Nanobody substitutions against a Toxocara canis KH domain-containing protein

A leucine near the end of a helix lay at the heart of the site studied here, offering a binder both a hydrophobic side chain and a backbone available for hydrogen bonding. It belonged to a KH domain-containing protein from Toxocara canis, and the binder was a nanobody (VHH) of 122 residues. Every structure and effect reported here came from computational prediction, and none was measured.

Target sequence: MSCTQVPDAIVGAVLGPKAKTLAEIQHLSGCKVEVHKRGAIAGQGNRLISLTGEADCIRNGRLMIEKVINDEQARRNQQAHHTRGSFL

Starting nanobody: QVQLQESGGGLVQPGGSLRLSCSASGSISSFLTMGWYRQALGKQRELVANIFSNGNTRYIDSVKGRFTISRDNAKNMVYLQMNSLKPEDTAVYFCNAYRRGPSPPFSFADYWGQGTQVTVSS

The predicted pose of the binder on its target:
């Protein structure tokens, strides 16, 4: 088992709509991924994510979660630029 | 859009070997994973093996030690070397690739080949 933390504001991207993104991560990586409820770790605005499975599967699951988080962060940065001063 | 095409299927005796190839019509470097699924008659399609963009591989238990997945980014090819084949390996084998969709919700988008038949029979 391996654990990581994700900012609470971003954790929704790991779930995706109707938890579809989470289901794809589990299918492609081969590990079980659980997003724990708030309060599983002492405050700090983060959510605990646990990965369970063989070491290679956990490594692949971490790769996929990291990709999702990085994409969401980039989207939010790009979106802020487009909405700020976009009409001249 | 990327097109995927499989080749290398056929009829082989138990204990034999086959090498499946998957040709992509464009660069495979953008895909997070590529892999092989199989579907036996009357069964649901199942993952056999996949390979991640960082080179990590995964196999289902029933093929570990017998099958090897590899990729050649320069040739835009993915391969499945199948050794020590058993009748239970008989199926249509499909090449598959995944990448993230370009817009919210950023779901994974998948691409599939048409399939190649592998038959293991004495």

Residues are numbered sequentially along each chain, with no antibody numbering scheme. All substitutions were in the nanobody. Each variant was built on and compared with the baseline, meaning the best design up to that point, which at first was the starting nanobody.

1. F52S replaced a CDR2 phenylalanine that rested against target L28, N60, L63 and M64. Predicted affinity for the target was far lower than the baseline's. The variant could not be placed on the target with confidence, probably because a small, polar serine cannot cover the largely hydrophobic patch that the ring had covered.

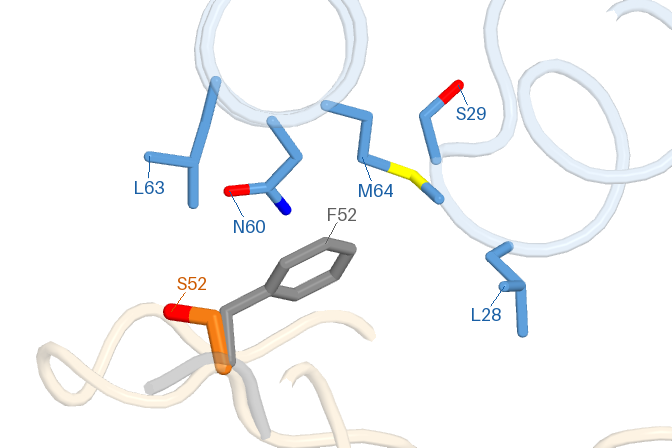
F52S laid onto the earlier design's pose near target L28, N60, L63 and M64, with the old side chain gray, the new one orange and target residues blue. Only one of the repeated predictions is pictured each time, with dashes for its possible hydrogen bonds; the discussion ignores those that don't recur across predictions.

2. L32F changed a CDR1 leucine that lay against target L63 and M64. Modelled binding was on par with the baseline's, and the substitution was not kept. The phenylalanine held those contacts and also reached target K67. The position apparently accepted either hydrophobic side chain, with no reward for extra bulk.

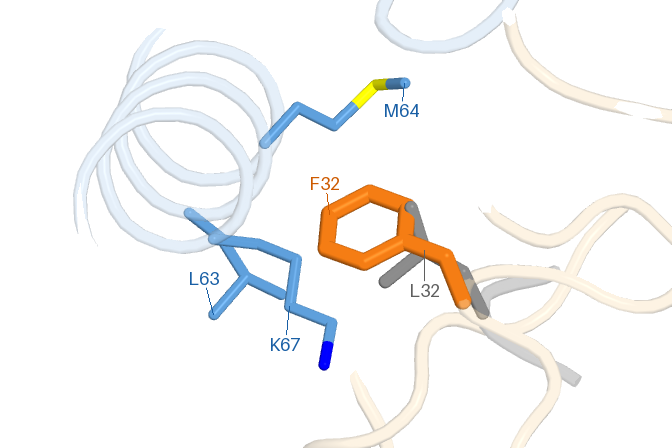
L32F beside target L63, M64 and K67.

3. T33I/F108L altered a CDR1 threonine that grazed target L28 and a CDR3 phenylalanine that packed against target E24 and M64. The result was predicted to be a poorer binder than the baseline, and no reliable binding arrangement emerged. Leucine may have filled the ring's space less well, or isoleucine may have crowded its surroundings, but the two effects could not be separated.

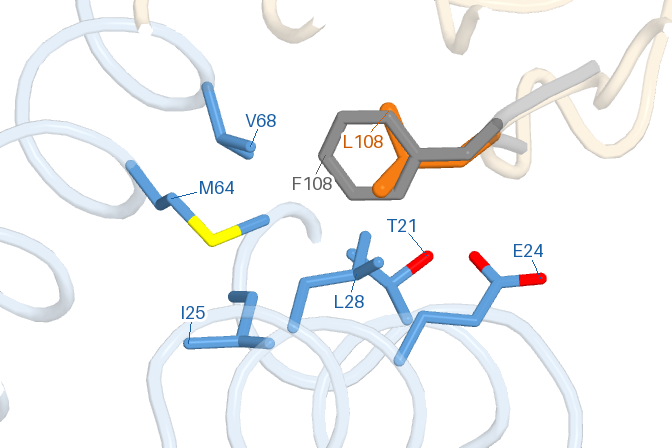
F108L with target T21, E24, I25, L28, M64 and V68.

4. F106Y added a hydroxyl to a CDR3 ring that leaned on target R75. The computed strength of binding grew, and this variant became the baseline. The tyrosine stayed against R75, while the backbone of nanobody F108 gained a hydrogen bond to target E24. Tyrosine's electron-rich ring suits a neighboring arginine, and the loop may also have settled more favorably, although no hydrogen bond from the new hydroxyl to the target appeared.

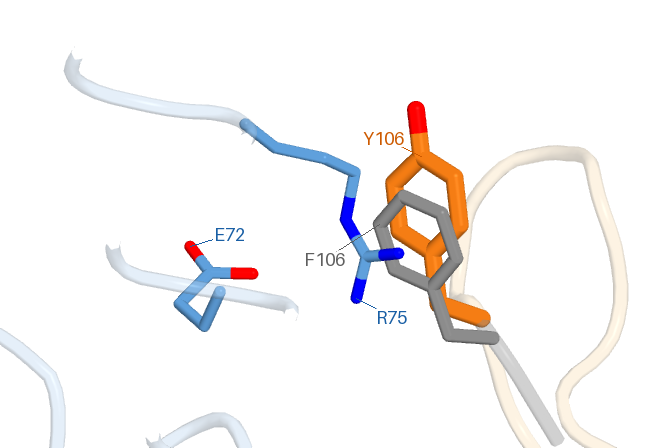
F106Y near target E72 and R75.

5. N54D/Y98W changed a CDR2 asparagine touching target L63 and a CDR3 tyrosine touching target L28. Predicted affinity was higher than the baseline's, and both substitutions were carried forward. The aspartate kept the L63 contact and formed a salt bridge with target R59, while the tryptophan spanned target E24 and L28. In addition, nanobody T33 now packed against L28, and nanobody N56 met target D56 and hydrogen-bonded to its backbone. Charge pairing and a broader aromatic surface were both plausible contributors, but neither was tested alone.

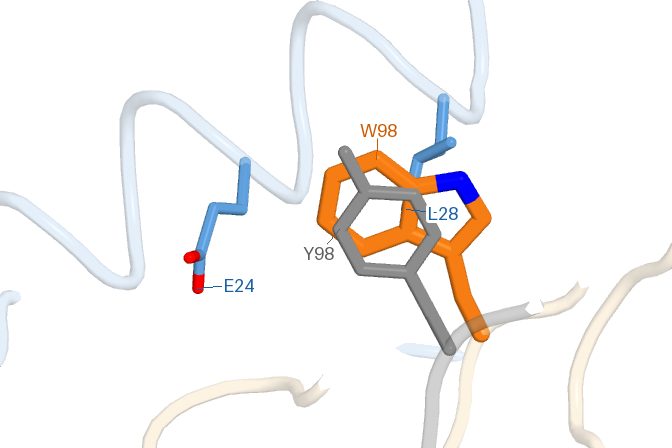
Y98W against target E24 and L28.

6. R58L replaced a CDR2 arginine that hydrogen-bonded to the backbone of target H27 and lay along target S29 and G30. Binding was predicted to be much weaker than the baseline's, and the model found no convincing complex. The end of a helix presents backbone carbonyls that an arginine can reach and satisfy. Leucine, shorter and without a side-chain donor, presumably could not do that job.

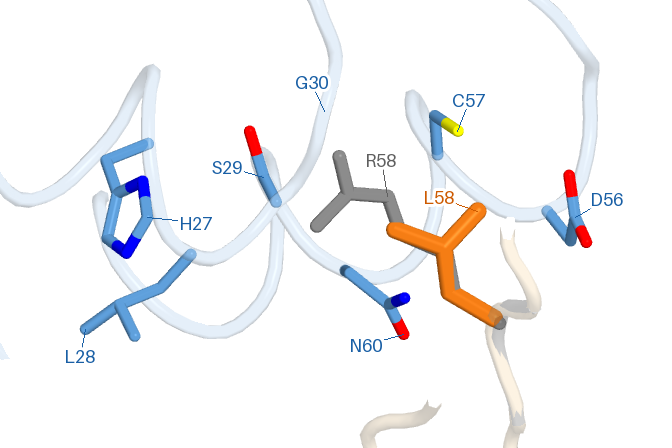
R58L laid onto the earlier design's pose, near target H27, L28, S29 and G30.

7. T57N changed a CDR2 threonine that only brushed target D56 and N60. The variant was expected to bind about as well as the baseline and was not adopted. The asparagine made no consistent contact with the target. Nanobody R58 gained a hydrogen bond to the backbone of target S29, and nanobody R100 lost its packing against target D71. The side chain at position 57 seemed to contribute little directly.

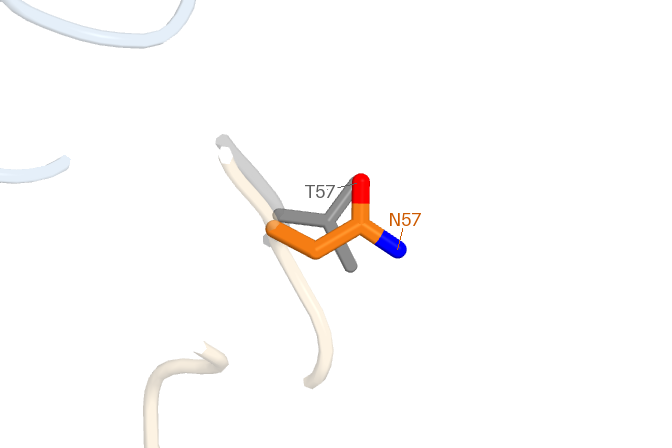
T57N, with no target residue close enough to be drawn.

8. N56S shortened a CDR2 asparagine that touched target D56, R59 and N60 and hydrogen-bonded to both N60 and the D56 backbone. The modelled strength of binding shrank, so the baseline stood. Serine kept only the hydrogen bond to N60, and nanobody R100 again lost its packing against target D71. These losses accompanied the decline without necessarily causing it.

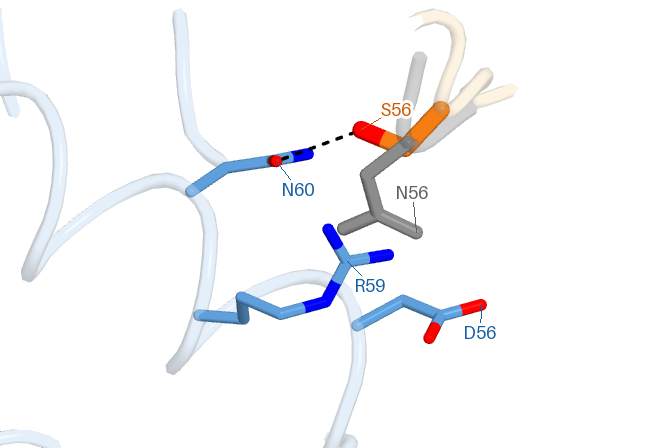
N56S beside target D56, R59 and N60.

9. T33F put an aromatic ring in place of the CDR1 threonine that now packed against target L28. Computed affinity was far lower than the baseline's, with no dependable placement of the nanobody. The space beside L28 was probably too tight for so large a side chain.

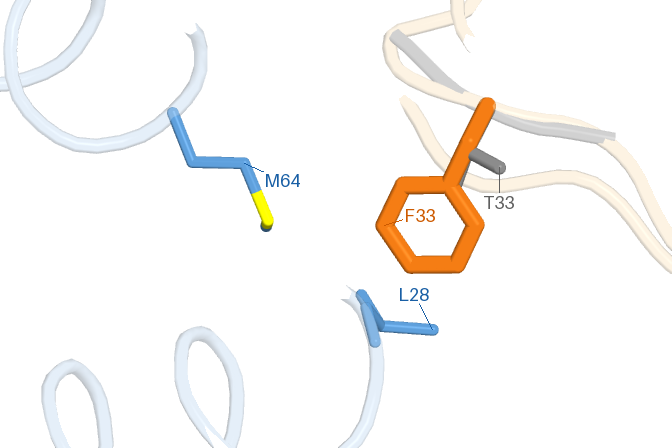
T33F laid onto the earlier design's pose, near target L28 and M64.

10. N56G removed the side chain of the CDR2 asparagine that contacted target D56, R59 and N60. Predicted binding was stronger than the baseline's, and the variant took over as the baseline. Glycine barely reached N60, so its contacts did not explain the gain, and the loss of asparagine's contacts could not by itself explain the serine result either. Glycine can adopt backbone angles that are strained for other residues, which may have let this turn sit better. In this design, the backbone of neighboring nanobody T57 hydrogen-bonded to target N60.

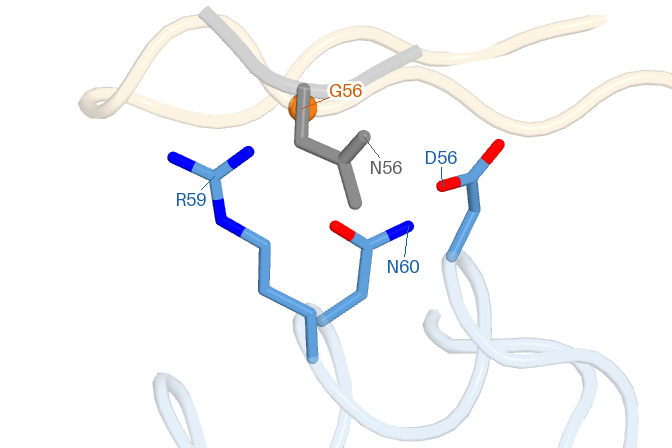
N56G beside target D56, R59 and N60.

11. N50M replaced a CDR2 asparagine that hydrogen-bonded to the backbone of target L28. The variant was predicted to be a much poorer binder than the baseline, and its position on the target was left uncertain. Methionine is longer and lacks the amide donor, so it probably left a backbone group unsatisfied while crowding the interface.

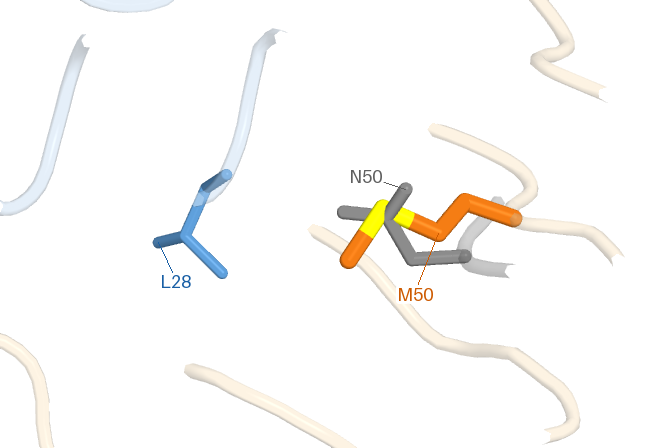
N50M next to target L28.

12. D54R/R58F changed two CDR2 residues: the aspartate that paired with target R59 and touched L63, and the arginine that bonded to the target H27 backbone and touched G30. The expected strength of binding shrank sharply, and no trustworthy complex was obtained. Arginine at position 54 would face a like charge, and phenylalanine at position 58 could not donate a hydrogen bond. Either might have sufficed, although R58L had already shown position 58 to be sensitive.

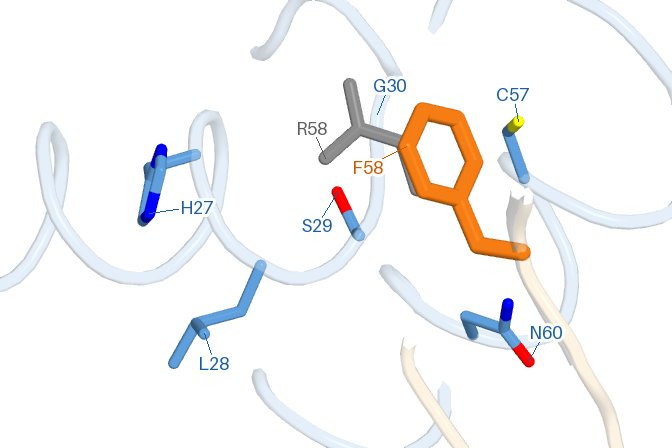
R58F laid onto the earlier design's pose, near target H27, L28, S29 and G30.

13. G56Y/R100N replaced the CDR2 glycine at the edge of target N60 and a CDR3 arginine that lay across target K67, V68 and D71. That arginine formed a salt bridge with D71, though it also sat near the like-charged target R75. Modelled affinity was far lower than the baseline's, and the variant had no well-defined binding position. Tyrosine may have disturbed the turn, and asparagine lacked arginine's reach and charge, but their shares in the loss remained unknown.

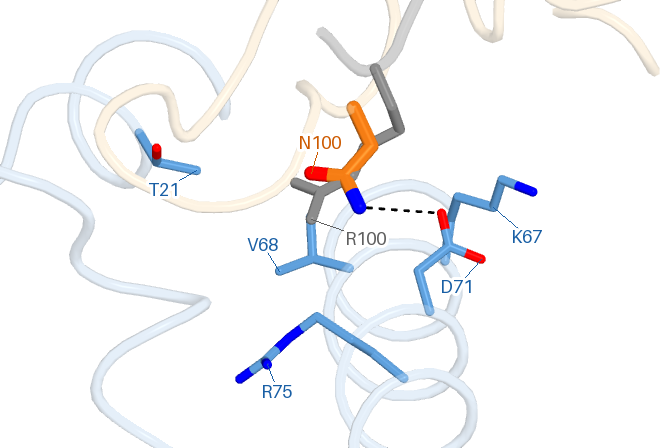
R100N with target K67, V68, D71 and R75.

14. Y106G/F108R removed two CDR3 rings. The tyrosine had rested on target R75, and the phenylalanine had packed among target T21, E24, M64 and V68, with its backbone bonded to E24. Binding was computed to be weaker than the baseline's. Neither new residue kept a stable contact, and the nanobody shifted on the target. Its W98 gained a hydrogen bond to E24 and contacts with M64 and V68, but its T33 and F52 left target L28, and its Y37 lost a hydrogen bond to target H27. Together, the two rings appeared to help hold the nanobody in place.

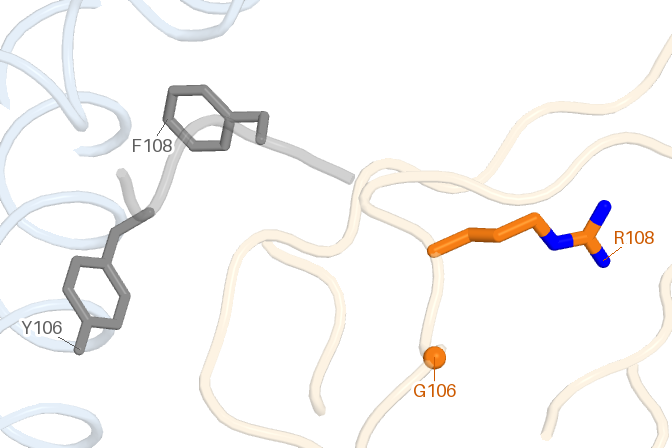
Y106G/F108R with the old binder laid onto the new pose and no target residue close enough to be drawn.

15. F108Y added a hydroxyl to the CDR3 ring seated among target T21, E24, M64 and V68. The prediction was for a poorer binder than the baseline. Tyrosine touched V68 and hydrogen-bonded to target D71, but gave up the ring's other contacts. Nanobody W98 gained contacts with target I25 and M64, and nanobody R100 bonded to the D71 backbone. However, the packing of nanobody Y37 on target H27 and nanobody F52 on target L28 disappeared, as did the salt bridge from nanobody K64 to target E54. The hydroxyl may have drawn the ring out of its seat, at a cost across the interface.

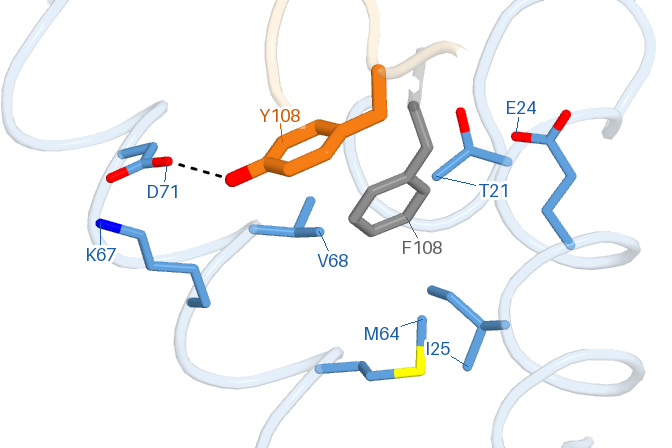
F108Y with target T21, E24, M64, V68 and D71.

16. N50D/S107D placed negative charges at the CDR2 asparagine bonded to the target L28 backbone and at a CDR3 serine that skimmed target P17, K20, T21 and E24. The predicted strength of binding fell steeply, and the model could not settle on a complex. Aspartate at position 50 would lack the amide donor, as methionine had, while aspartate at position 107 might be repelled by E24 despite the nearby K20. The variant did not distinguish between these explanations.

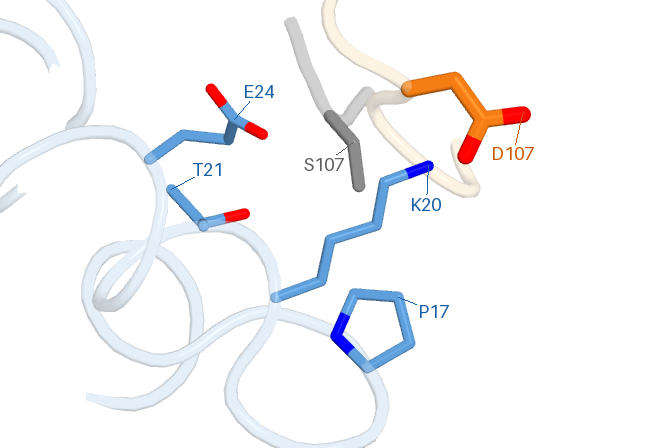
S107D near target P17, K20, T21 and E24.

17. F108H put an imidazole in place of the CDR3 phenyl ring lying among target T21, E24, M64 and V68. Computed affinity was far lower than the baseline's. Histidine touched target K20 and E24 and hydrogen-bonded to E24, leaving M64 and V68 behind. Nanobody W98 picked up M64 and a hydrogen bond to E24, but nanobody F52 lost target L28, and nanobody R100 lost both target K67 and its salt bridge with D71. As with tyrosine, a more polar ring seemed to trade hydrophobic packing for a less useful hydrogen bond.

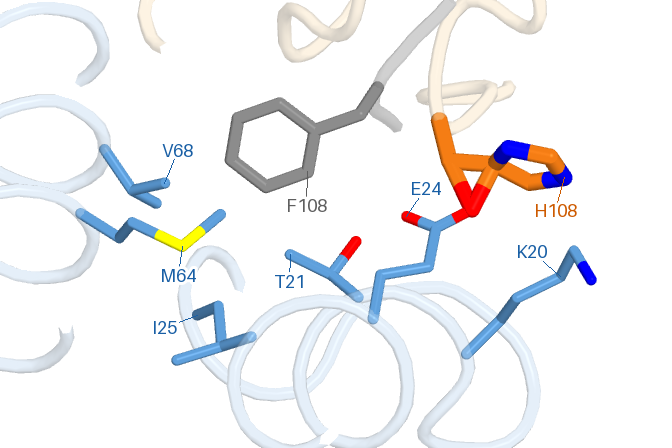
F108H with target K20, T21, E24, M64 and V68.

18. T33S/T57H changed the CDR1 threonine that packed against target L28 and the CDR2 threonine whose backbone bonded to target N60. Modelled binding was weaker than the baseline's. Serine only grazed L28, and histidine made just glancing contact with target D56 and N60. Nanobody W98 gained contacts with target E24 and M64, and nanobody P104 met target R75. Meanwhile, nanobody P105 left target P17, and nanobody F108 lost M64 and its backbone bond to E24. Losing threonine's methyl group may have loosened the fit at L28, though the histidine could equally have been responsible.

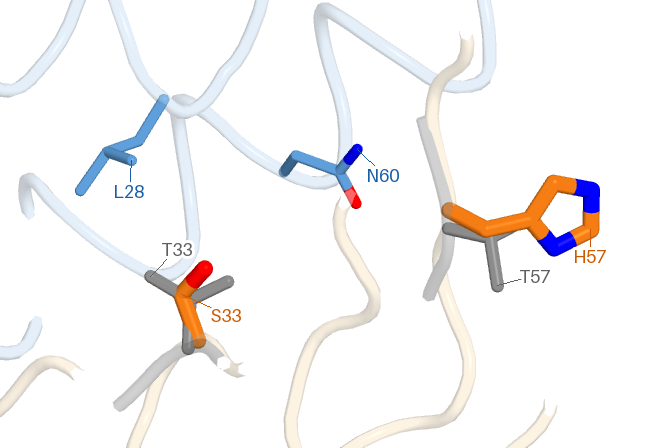
T33S/T57H with target L28 and N60.

19. R100K kept the positive charge of the CDR3 arginine that lay across target K67 and V68 and paired with target D71. The variant was predicted to be a poorer binder than the baseline. Lysine still touched D71 but formed no salt bridge and lost K67 and V68, while nanobody Y106 gained a contact with target E72. Charge alone was apparently insufficient, and arginine's longer reach and flat guanidinium group probably fitted this surface better.

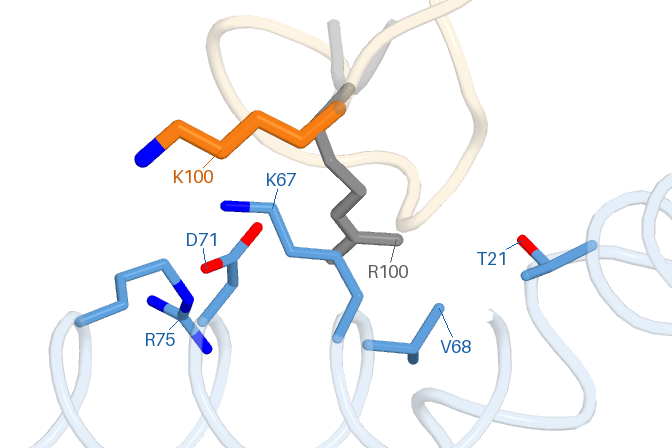
R100K with target K67, V68, D71 and R75.

The best design overall was the baseline established by variant 10, carrying N54D/N56G/Y98W/F106Y. It was predicted to bind far better than the starting nanobody, although confidence in its modelled interface was only moderate.

Final nanobody: QVQLQESGGGLVQPGGSLRLSCSASGSISSFLTMGWYRQALGKQRELVANIFSDGGTRYIDSVKGRFTISRDNAKNMVYLQMNSLKPEDTAVYFCNAWRRGPSPPYSFADYWGQGTQVTVSS

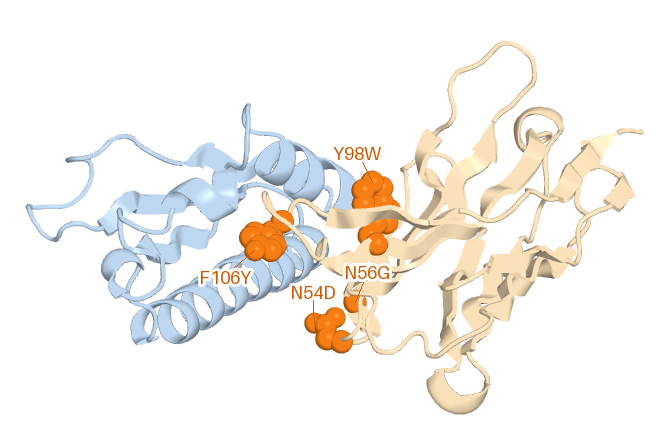
The whole final complex, with the target pale blue, the binder pale orange and the side chains that differ from the start as orange spheres.

The predictions favored a binder that covered the hydrophobic surface formed by target L28, L63, M64 and V68 with well-fitted nonpolar side chains. On the nanobody, that meant phenylalanine at positions 52 and 108, leucine or phenylalanine at 32, and a compact threonine at 33. The target backbone at H27 and L28 called for hydrogen-bond donors, supplied by nanobody R58 and N50. Framework residues Y37 and L47 also met target H27, and framework K64 paired with target E54, but none of the three was varied.

Around that core, the predictions favored nanobody R100 against target D71, Y106 against target R75, and glycine at position 56 of the CDR2 turn. Nanobody D54 opposite target R59 and W98 over target E24 and L28 were supported only as a pair. The changes to avoid were shrinking F52 to a polar residue, making the ring at 108 more polar, placing a bulky ring at 33, removing the donors at 50 or 58, and substituting lysine for R100 or serine at 56. A new hydrogen bond was no guarantee of better predicted binding when it came at the expense of hydrophobic packing.